# A nanobody against a Hyphomicrobiales response regulator

The target is a response regulator transcription factor from Hyphomicrobiales, possibly just one domain of it.

Target sequence: MTEGRIVHIIEDDAGVRESLALLLQSAGWTTRLYASAREFLDSEPSGEGCVVSDVRMPGMAGLDLLEEMKKRHIRLPAILMTAYGDVP

Starting nanobody, numbered sequentially rather than by an antibody scheme: EVQLVESGGGLVQAGGSLRLSCAASGFTDNINFMYWYRQAPGKEREWVAAIVENGPAAYADSVKGRFTISRDNSKNTVYLQMNSLKPEDTAVYYCNVMEIGASGLADRYWGQGTQVTVSS

Co-folded model of the target and the binder:
């Protein structure tokens, strides 16, 4: 592990994406931000760090992302977030 | 019961200022993230600003340098100071809170919104 701790944040909501980055940065992590699973996969990520991903995103999300990571030999630990519905 | 109540909206001339408040009740001490979003007529809701417990803030590019988010943890209240307002800032502004529980599940709560109208 390098001296920096890397978290790849995959989240389509800009507010959630940016706020998670702020929280993790304040805890000493280096963060990389992606608005979609496709953007993350297209970056050809190395084997450093871990992934935090929203389980519900437009397009590829959740288990589909994990399956694609396996196919591409991306061996990063992944945490999937799920949110209870937000009804005003 | 969880409630978010926004206030401070209104009609203001371009170049003016408004301060929005959102009082959150029914929460314990675990409000991790507080946000402002806005929705203009005919547009999708968009993120405006976020503030993390005890910490830093982030802003959408369209409001950087003009808007400031802050929070008062003793009152569970988040504020949005809006300066140098432009007609394109006209929207319903929504307070939003995200709380991450012990199981790692995130819950999001929305207020009913407060109207901000900026006239030229």
């Amino acid at each position: 592990m390098t001296e920096g701790r890397i978290v790849h944040i995959i989240e389509d909501d800009a507010g959630v994406r940016e706020s998670l980055a702020l929280l993790l940065q304040s805890a000493g992590w280096t963060t990389r931000l992606y608005a979609s699973a496709r953007e993350f996969l297209d970056s050809e990520p190395s084997g450093e760090g871990c992934v935090v991903s929203d389980v519900r995103m437009p397009g590829m999300a959740g288990l589909d992302l994990l399956e694609e990571m396996k196919k591409r030999h991306i061996r990063l630990p992944a945490i999937l977030m799920t949110a209870y519905g937000d009804v005003p | 019961e969880v409630q978010l109540v926004e206030s401070g909206g209104g009609l203001v001339q371009a170049g003016g200022s408004l301060r929005l408040s959102c009082a959150a009740s029914g929460f314990t001490d675990n409000i991790n993230f507080m946000y402002w979003y806005r929705q203009a007529p005919g547009k999708e809701r968009e993120w405006v600003a976020a503030i993390v417990e005890n910490g830093p803030a982030a802003y959408a590019d369209s409001v950087k340098g003009r808007f400031t988010i802050s929070r008062d943890n003793s009152k569970n209240t988040v504020y949005l100071q809006m300066n140098s307002l432009k007609p394109e800032d006209t929207a319903v502004y929504y307070c939003n809170v995200m709380e991450i529980g012990a199981s790692g599940l995130a819950d999001r709560y929305w207020g009913q919104g407060t109207q901000v109208t900026v006239s030229s």

All structures and outcomes here are computed predictions, and none comes from an assay.

## CDR3, from residue 98 to residue 108

The first variant changes the binder's arginine 108 to glutamate. This CDR3 arginine forms a salt bridge with the target's Asp13. Compared with the starting design, the edit produces far looser predicted binding, and the binder can no longer be placed with confidence. Setting one carboxylate against another probably turns attraction into repulsion, so the starting sequence remains the working design.

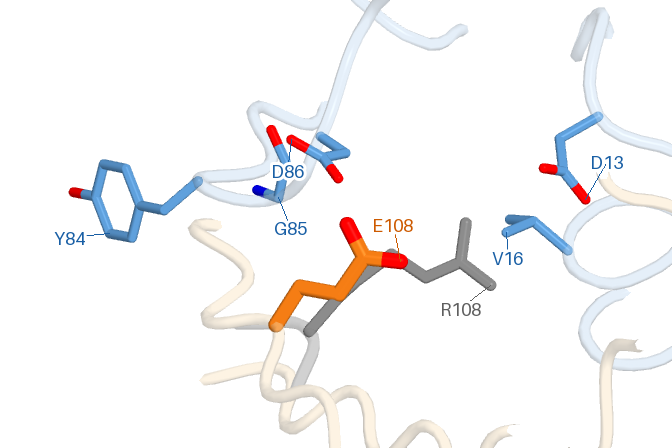
Arginine 108 to glutamate, with the old side chain gray, the new one orange, and target residues including Asp13 and Val16 blue. Here and below, any dashes link polar atoms that lie close in one sampled model; the text counts only contacts that most of the models share.

Next is leucine 105 to arginine, at a position that rests against Thr82 on a target strand. After this edit the binder is predicted to bind more tightly, and the variant becomes the working design. Arg105 lies against the target's Tyr84, while the backbone of binder Arg108 gains hydrogen bonds to target Tyr84 and Asp86. The benefit may come from how the loop settles as much as from the new side chain.

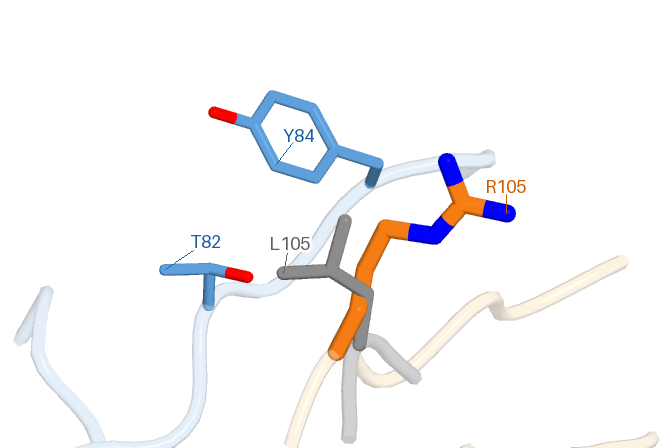
Leucine 105 to arginine, beside target Thr82 and Tyr84.

Methionine 98 to leucine comes together with arginine 108 to valine. Met98 touches the target's Val16, and Arg108 carries the salt bridge and those new backbone bonds. Predicted affinity falls sharply, and both edits are dropped. No reliable pose emerges. Losing the salt bridge is the natural suspect, though the leucine's share cannot be separated out.

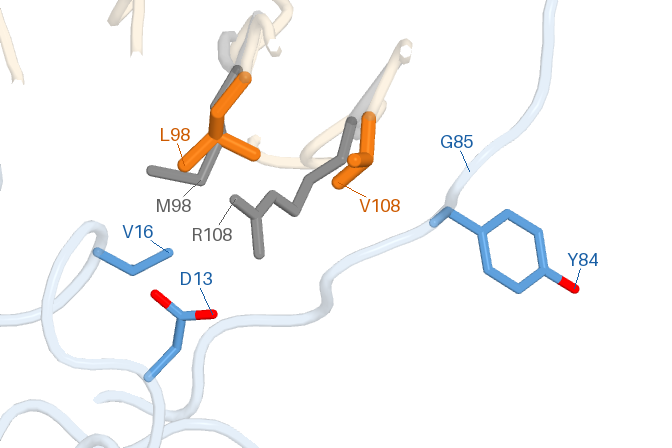
Arginine 108 to valine and methionine 98 to leucine, near target Asp13 and Val16.

Alanine 106 to tyrosine alters a residue that hydrogen-bonds through its backbone to target Thr82 and Tyr84. Introducing it is expected to raise binding, and it is carried forward. Tyr106 keeps those bonds, packs against the target's Asp54, Met81, Thr82 and Ala83, and hydrogen-bonds to Asp54. The ring probably fills space that alanine leaves empty while offering the carboxylate a polar partner. The gain comes even though Arg108 loses its backbone bonds.

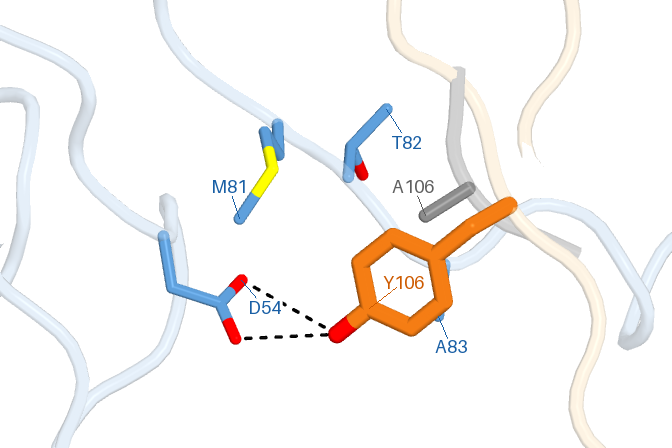
Alanine 106 to tyrosine, among target Asp54, Met81, Thr82 and Ala83.

The following variant pairs glycine 104 to arginine with aspartate 107 to threonine. Gly104 makes a backbone hydrogen bond to target Thr82, and Asp107 only grazes target Tyr84. The prediction is a probably neutral change, so neither is kept. Arg104 preserves the bond and reaches the target's Ile79 and Leu80, and Thr107 sits against Tyr84, yet the added contact brings no evident return.

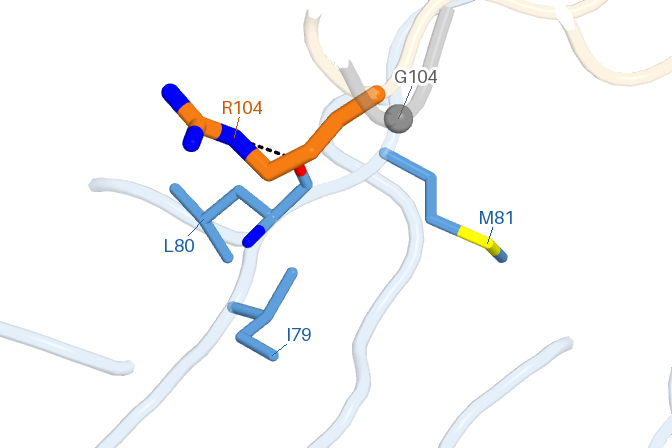
Glycine 104 to arginine, alongside target Ile79, Leu80 and Met81.

Proline 56 to leucine, in CDR2, is combined with arginine 105 to phenylalanine. Pro56 leans on the target's Leu22, and Arg105 now lies on its Thr82 and Tyr84. The pair produces equivalent predicted binding and is set aside. Both replacements keep the same partners, and binder Asn54 picks up a hydrogen bond to target Ser26. Unless the edits offset each other, position 105 does not need a positive charge.

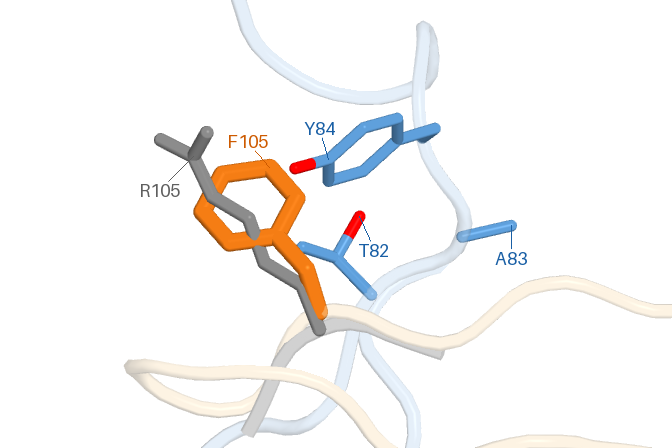
Arginine 105 to phenylalanine, near target Thr82, Ala83 and Tyr84.

Now come glycine 104 to alanine and aspartate 107 to arginine, again replacing the backbone partner of target Thr82 and the residue grazing Tyr84. After these edits the binder is expected to bind more tightly, and both enter the working design. Ala104 retains the backbone bond and touches the target's Met81, while Arg107 packs against Tyr84. A methyl may steady the strand pairing, and a long side chain may cover the ring better, but neither edit is tested alone.

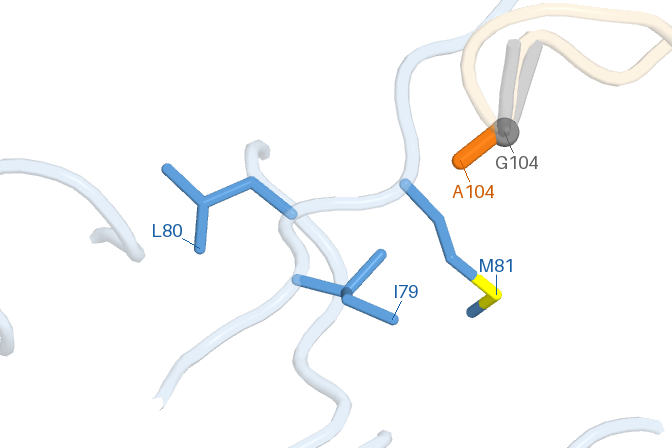
Glycine 104 to alanine, next to target Ile79, Leu80 and Met81.

Serine 103 to arginine is tried with arginine 107 to methionine. Ser103 has no consistent target contact, whereas Arg107 rests on target Tyr84. Predicted affinity stays level, and the working design stands. Arg103 just brushes the target's Leu80, and Met107 takes over the Tyr84 contact, suggesting that a long side chain can serve there without a charge.

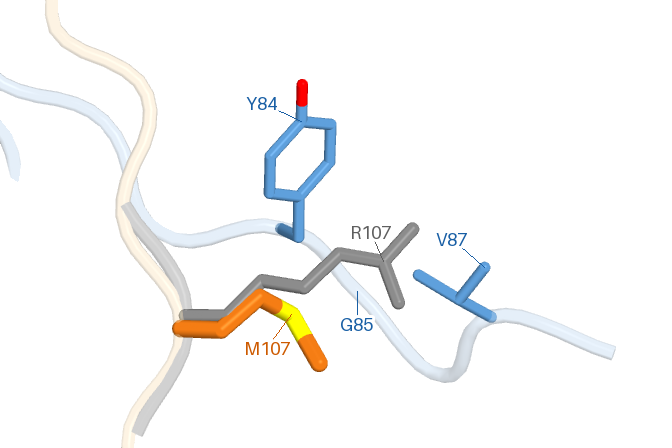
Arginine 107 to methionine, by target Tyr84, Gly85 and Val87.

Another pair is arginine 105 to methionine and arginine 108 to leucine. By now Arg105 only skims target Thr82 and Tyr84, while Arg108 still bridges to Asp13. Introducing both is expected to lower binding greatly, and they are discarded. Met105 contacts the target's Tyr84 and Val87, but Leu108 finds no stable partner. The missing salt bridge is the likelier cause, although the edits are not separated.

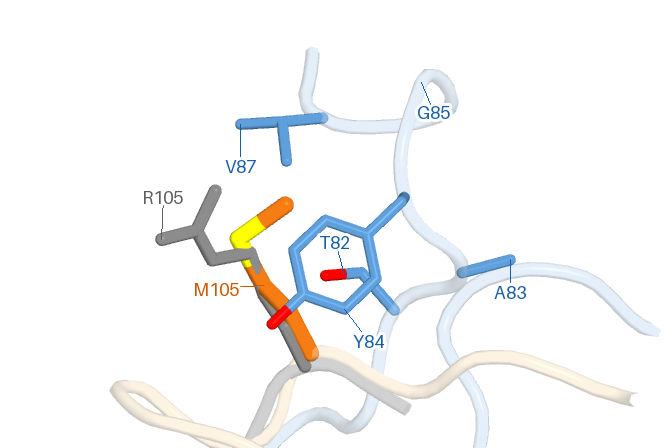
Arginine 105 to methionine, with target residues including Thr82, Tyr84 and Val87.

## The face against the target helix

Alanine 50 to phenylalanine enlarges a CDR2 residue that lightly touches Gly15 and Ser19 on the target helix. This is predicted to be a worse binder, and it is not kept. Phe50 packs against target Glu18, Ser19 and Leu22, but binder Tyr35 loses contact with Val16, and binder Val52 with Leu22. The ring may be wedging its neighbours away from the helix.

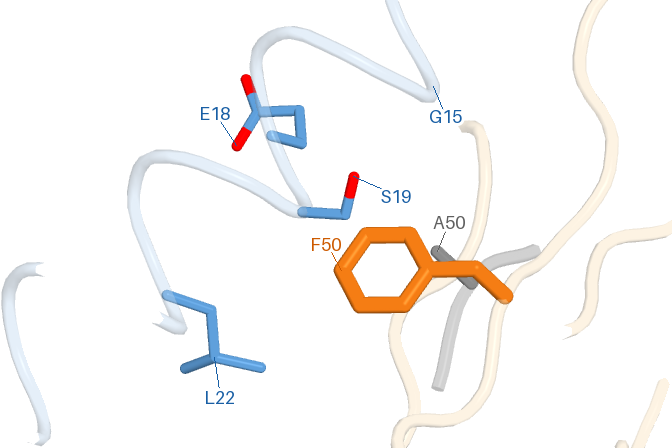
Alanine 50 to phenylalanine, facing target Gly15, Glu18, Ser19 and Leu22.

Isoleucine 100 to phenylalanine changes a CDR3 residue just within reach of target Leu20. It produces equivalent predicted binding, so the isoleucine stays. Phe100 packs against the target's Leu20 and Met81, a sensible hydrophobic match, and the contacts do not explain why it gains nothing.

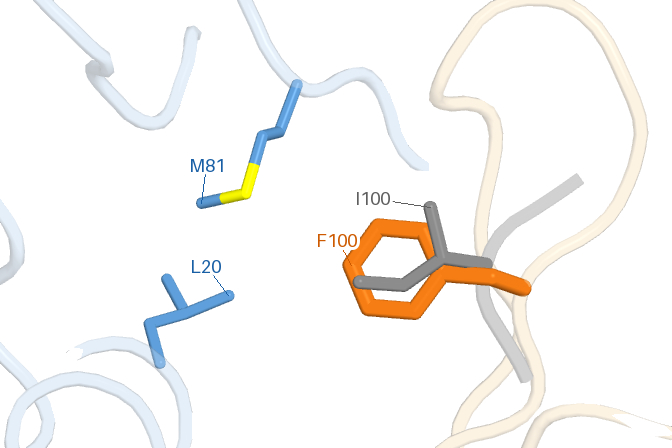
Isoleucine 100 to phenylalanine, beside target Leu20 and Met81.

In CDR2, alanine 57 to isoleucine replaces a residue in slight contact with target Leu22. After the edit the binder is predicted to bind as before, and the working design is unchanged. Ile57 makes the same glancing contact, so its extra bulk probably lies outside the interface.

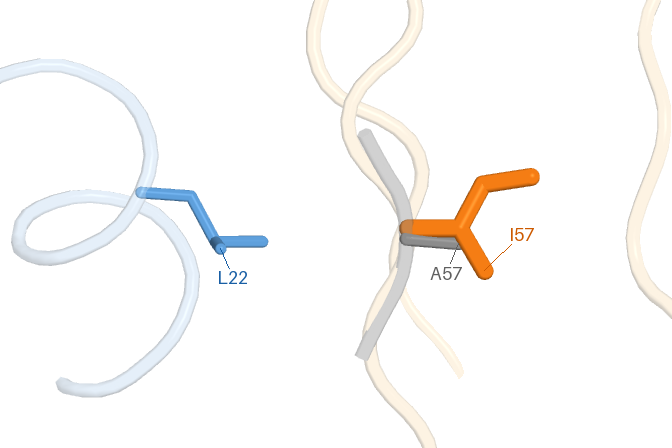
Alanine 57 to isoleucine, near target Leu22.

Tyrosine 35 to arginine replaces a CDR1 ring that covers the target's Gly15, Val16 and Ser19 and hydrogen-bonds to Ser19. Predicted affinity falls steeply, and the tyrosine is retained. Arg35 keeps the hydrogen bond and the Gly15 and Val16 contacts, but no longer packs against Ser19. That modest difference hardly explains the loss; perhaps a flexible, charged chain suits this close fit much less well than a flat ring.

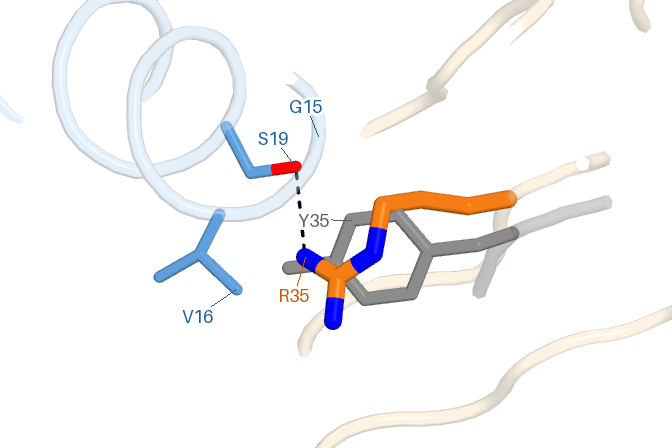
Tyrosine 35 to arginine, against target Gly15, Val16 and Ser19.

## Across the CDR3 and CDR1 contacts

Arginine 108 to histidine changes the partner of target Asp13 on its own. Introducing it is expected to lower binding, and it is rejected. His108 merely brushes the target's Val16. Shorter and mostly uncharged, histidine seems unable to stand in for the salt bridge.

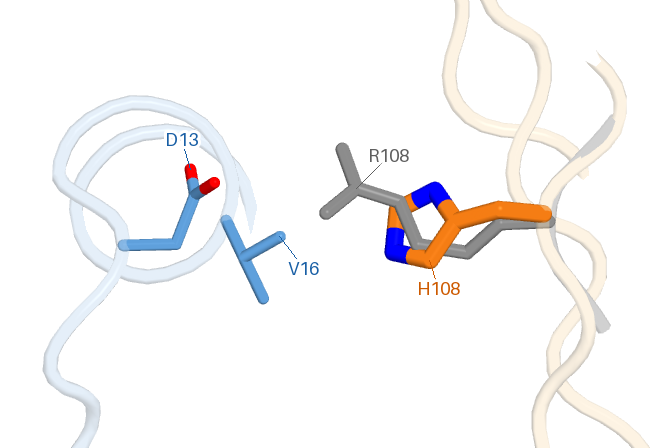
Arginine 108 to histidine, near target Asp13 and Val16.

Arginine 105 to lysine keeps the charge at a position lightly touching target Thr82 and Tyr84. This is predicted to be a neutral change, and the arginine stays. Lys105 grazes only Thr82, which suggests that the working design depends little on the exact side chain here.

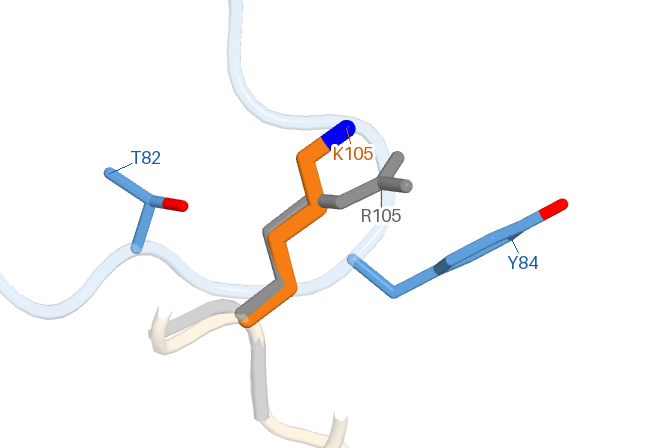
Arginine 105 to lysine, beside target Thr82 and Tyr84.

Tyrosine 35 to threonine puts a smaller hydroxyl-bearing residue in place of the ring over target Gly15, Val16 and Ser19. It produces far looser predicted binding and is not adopted. Thr35 scarcely reaches Ser19 and loses the hydrogen bond. Binder Arg108 gains contact with target Val16 and a salt bridge to Asp86, without making up the loss. Taken with the arginine result, this suggests that the ring's size and shape matter.

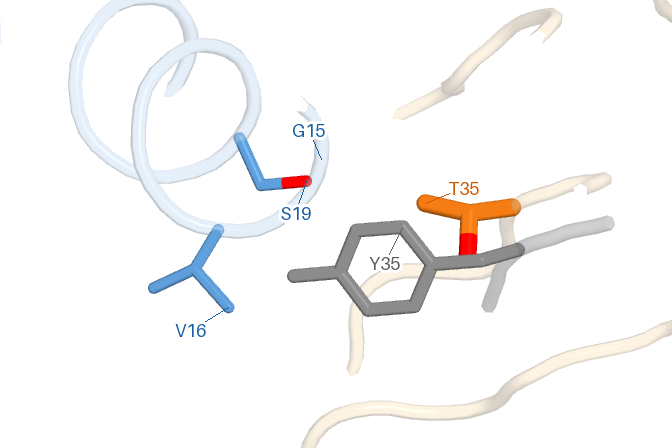
Tyrosine 35 to threonine, opposite target Gly15, Val16 and Ser19.

Tyrosine 106 to asparagine is paired with arginine 107 to isoleucine. Tyr106 lies among the target's Asp54, Met81, Thr82 and Ala83, and Arg107 on its Tyr84. After these edits the binder is predicted to bind much more loosely, and neither is kept. Asn106 holds the backbone bonds and the Ala83 contact but loses the other packing and the Asp54 hydrogen bond. Ile107 only skims Tyr84, and binder Ala104 leaves Met81. Removing the ring probably costs much of this, though the isoleucine may contribute.

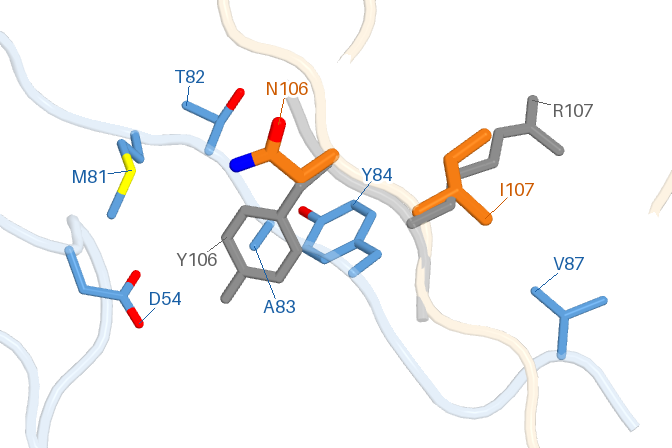
Tyrosine 106 to asparagine and arginine 107 to isoleucine, with target residues including Asp54, Met81, Ala83 and Tyr84.

## The resulting complex

The best design carries glycine 104 to alanine, leucine 105 to arginine, alanine 106 to tyrosine and aspartate 107 to arginine. It is predicted to bind far better than the start, with moderate confidence in the modelled interface.

Its sequence: EVQLVESGGGLVQAGGSLRLSCAASGFTDNINFMYWYRQAPGKEREWVAAIVENGPAAYADSVKGRFTISRDNSKNTVYLQMNSLKPEDTAVYYCNVMEIGASARYRRYWGQGTQVTVSS

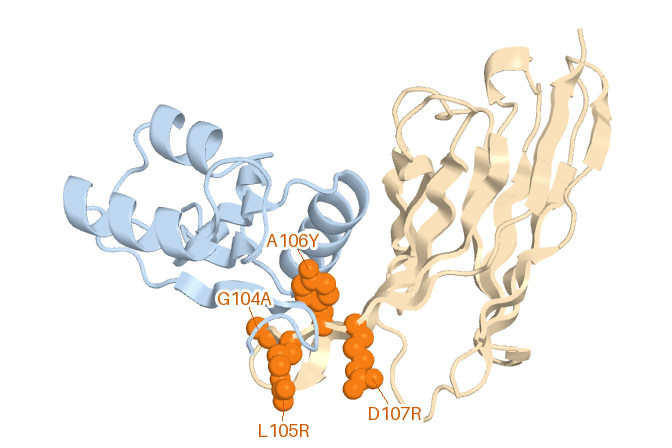
The final complex, with the target pale blue, the binder pale orange and the side chains that differ from the start as orange spheres.

## What this target wants

The predictions favor a binder that holds the target helix while pairing its CDR3 backbone with target Thr82 and Tyr84. Three binder side chains stand out: Arg108 for the salt bridge to Asp13, Tyr35 for a ring across Gly15, Val16 and Ser19, and Tyr106 for packing around Met81 and a hydrogen bond to Asp54. Alanine at 104 and a long side chain at 107 are favored as a pair, while 105 prefers arginine to leucine but appears to accept other residues.

Binder Phe33, Tyr37, Trp47 and Val52 also contact the target, though they are never varied, and Pro56 and Met98 are changed only alongside other edits. Extra bulk at 57 or 100 brings no predicted gain. The predictions argue against a large ring at 50, against giving up either tyrosine at 35 or 106, and against acidic, hydrophobic or histidine replacements for Arg108.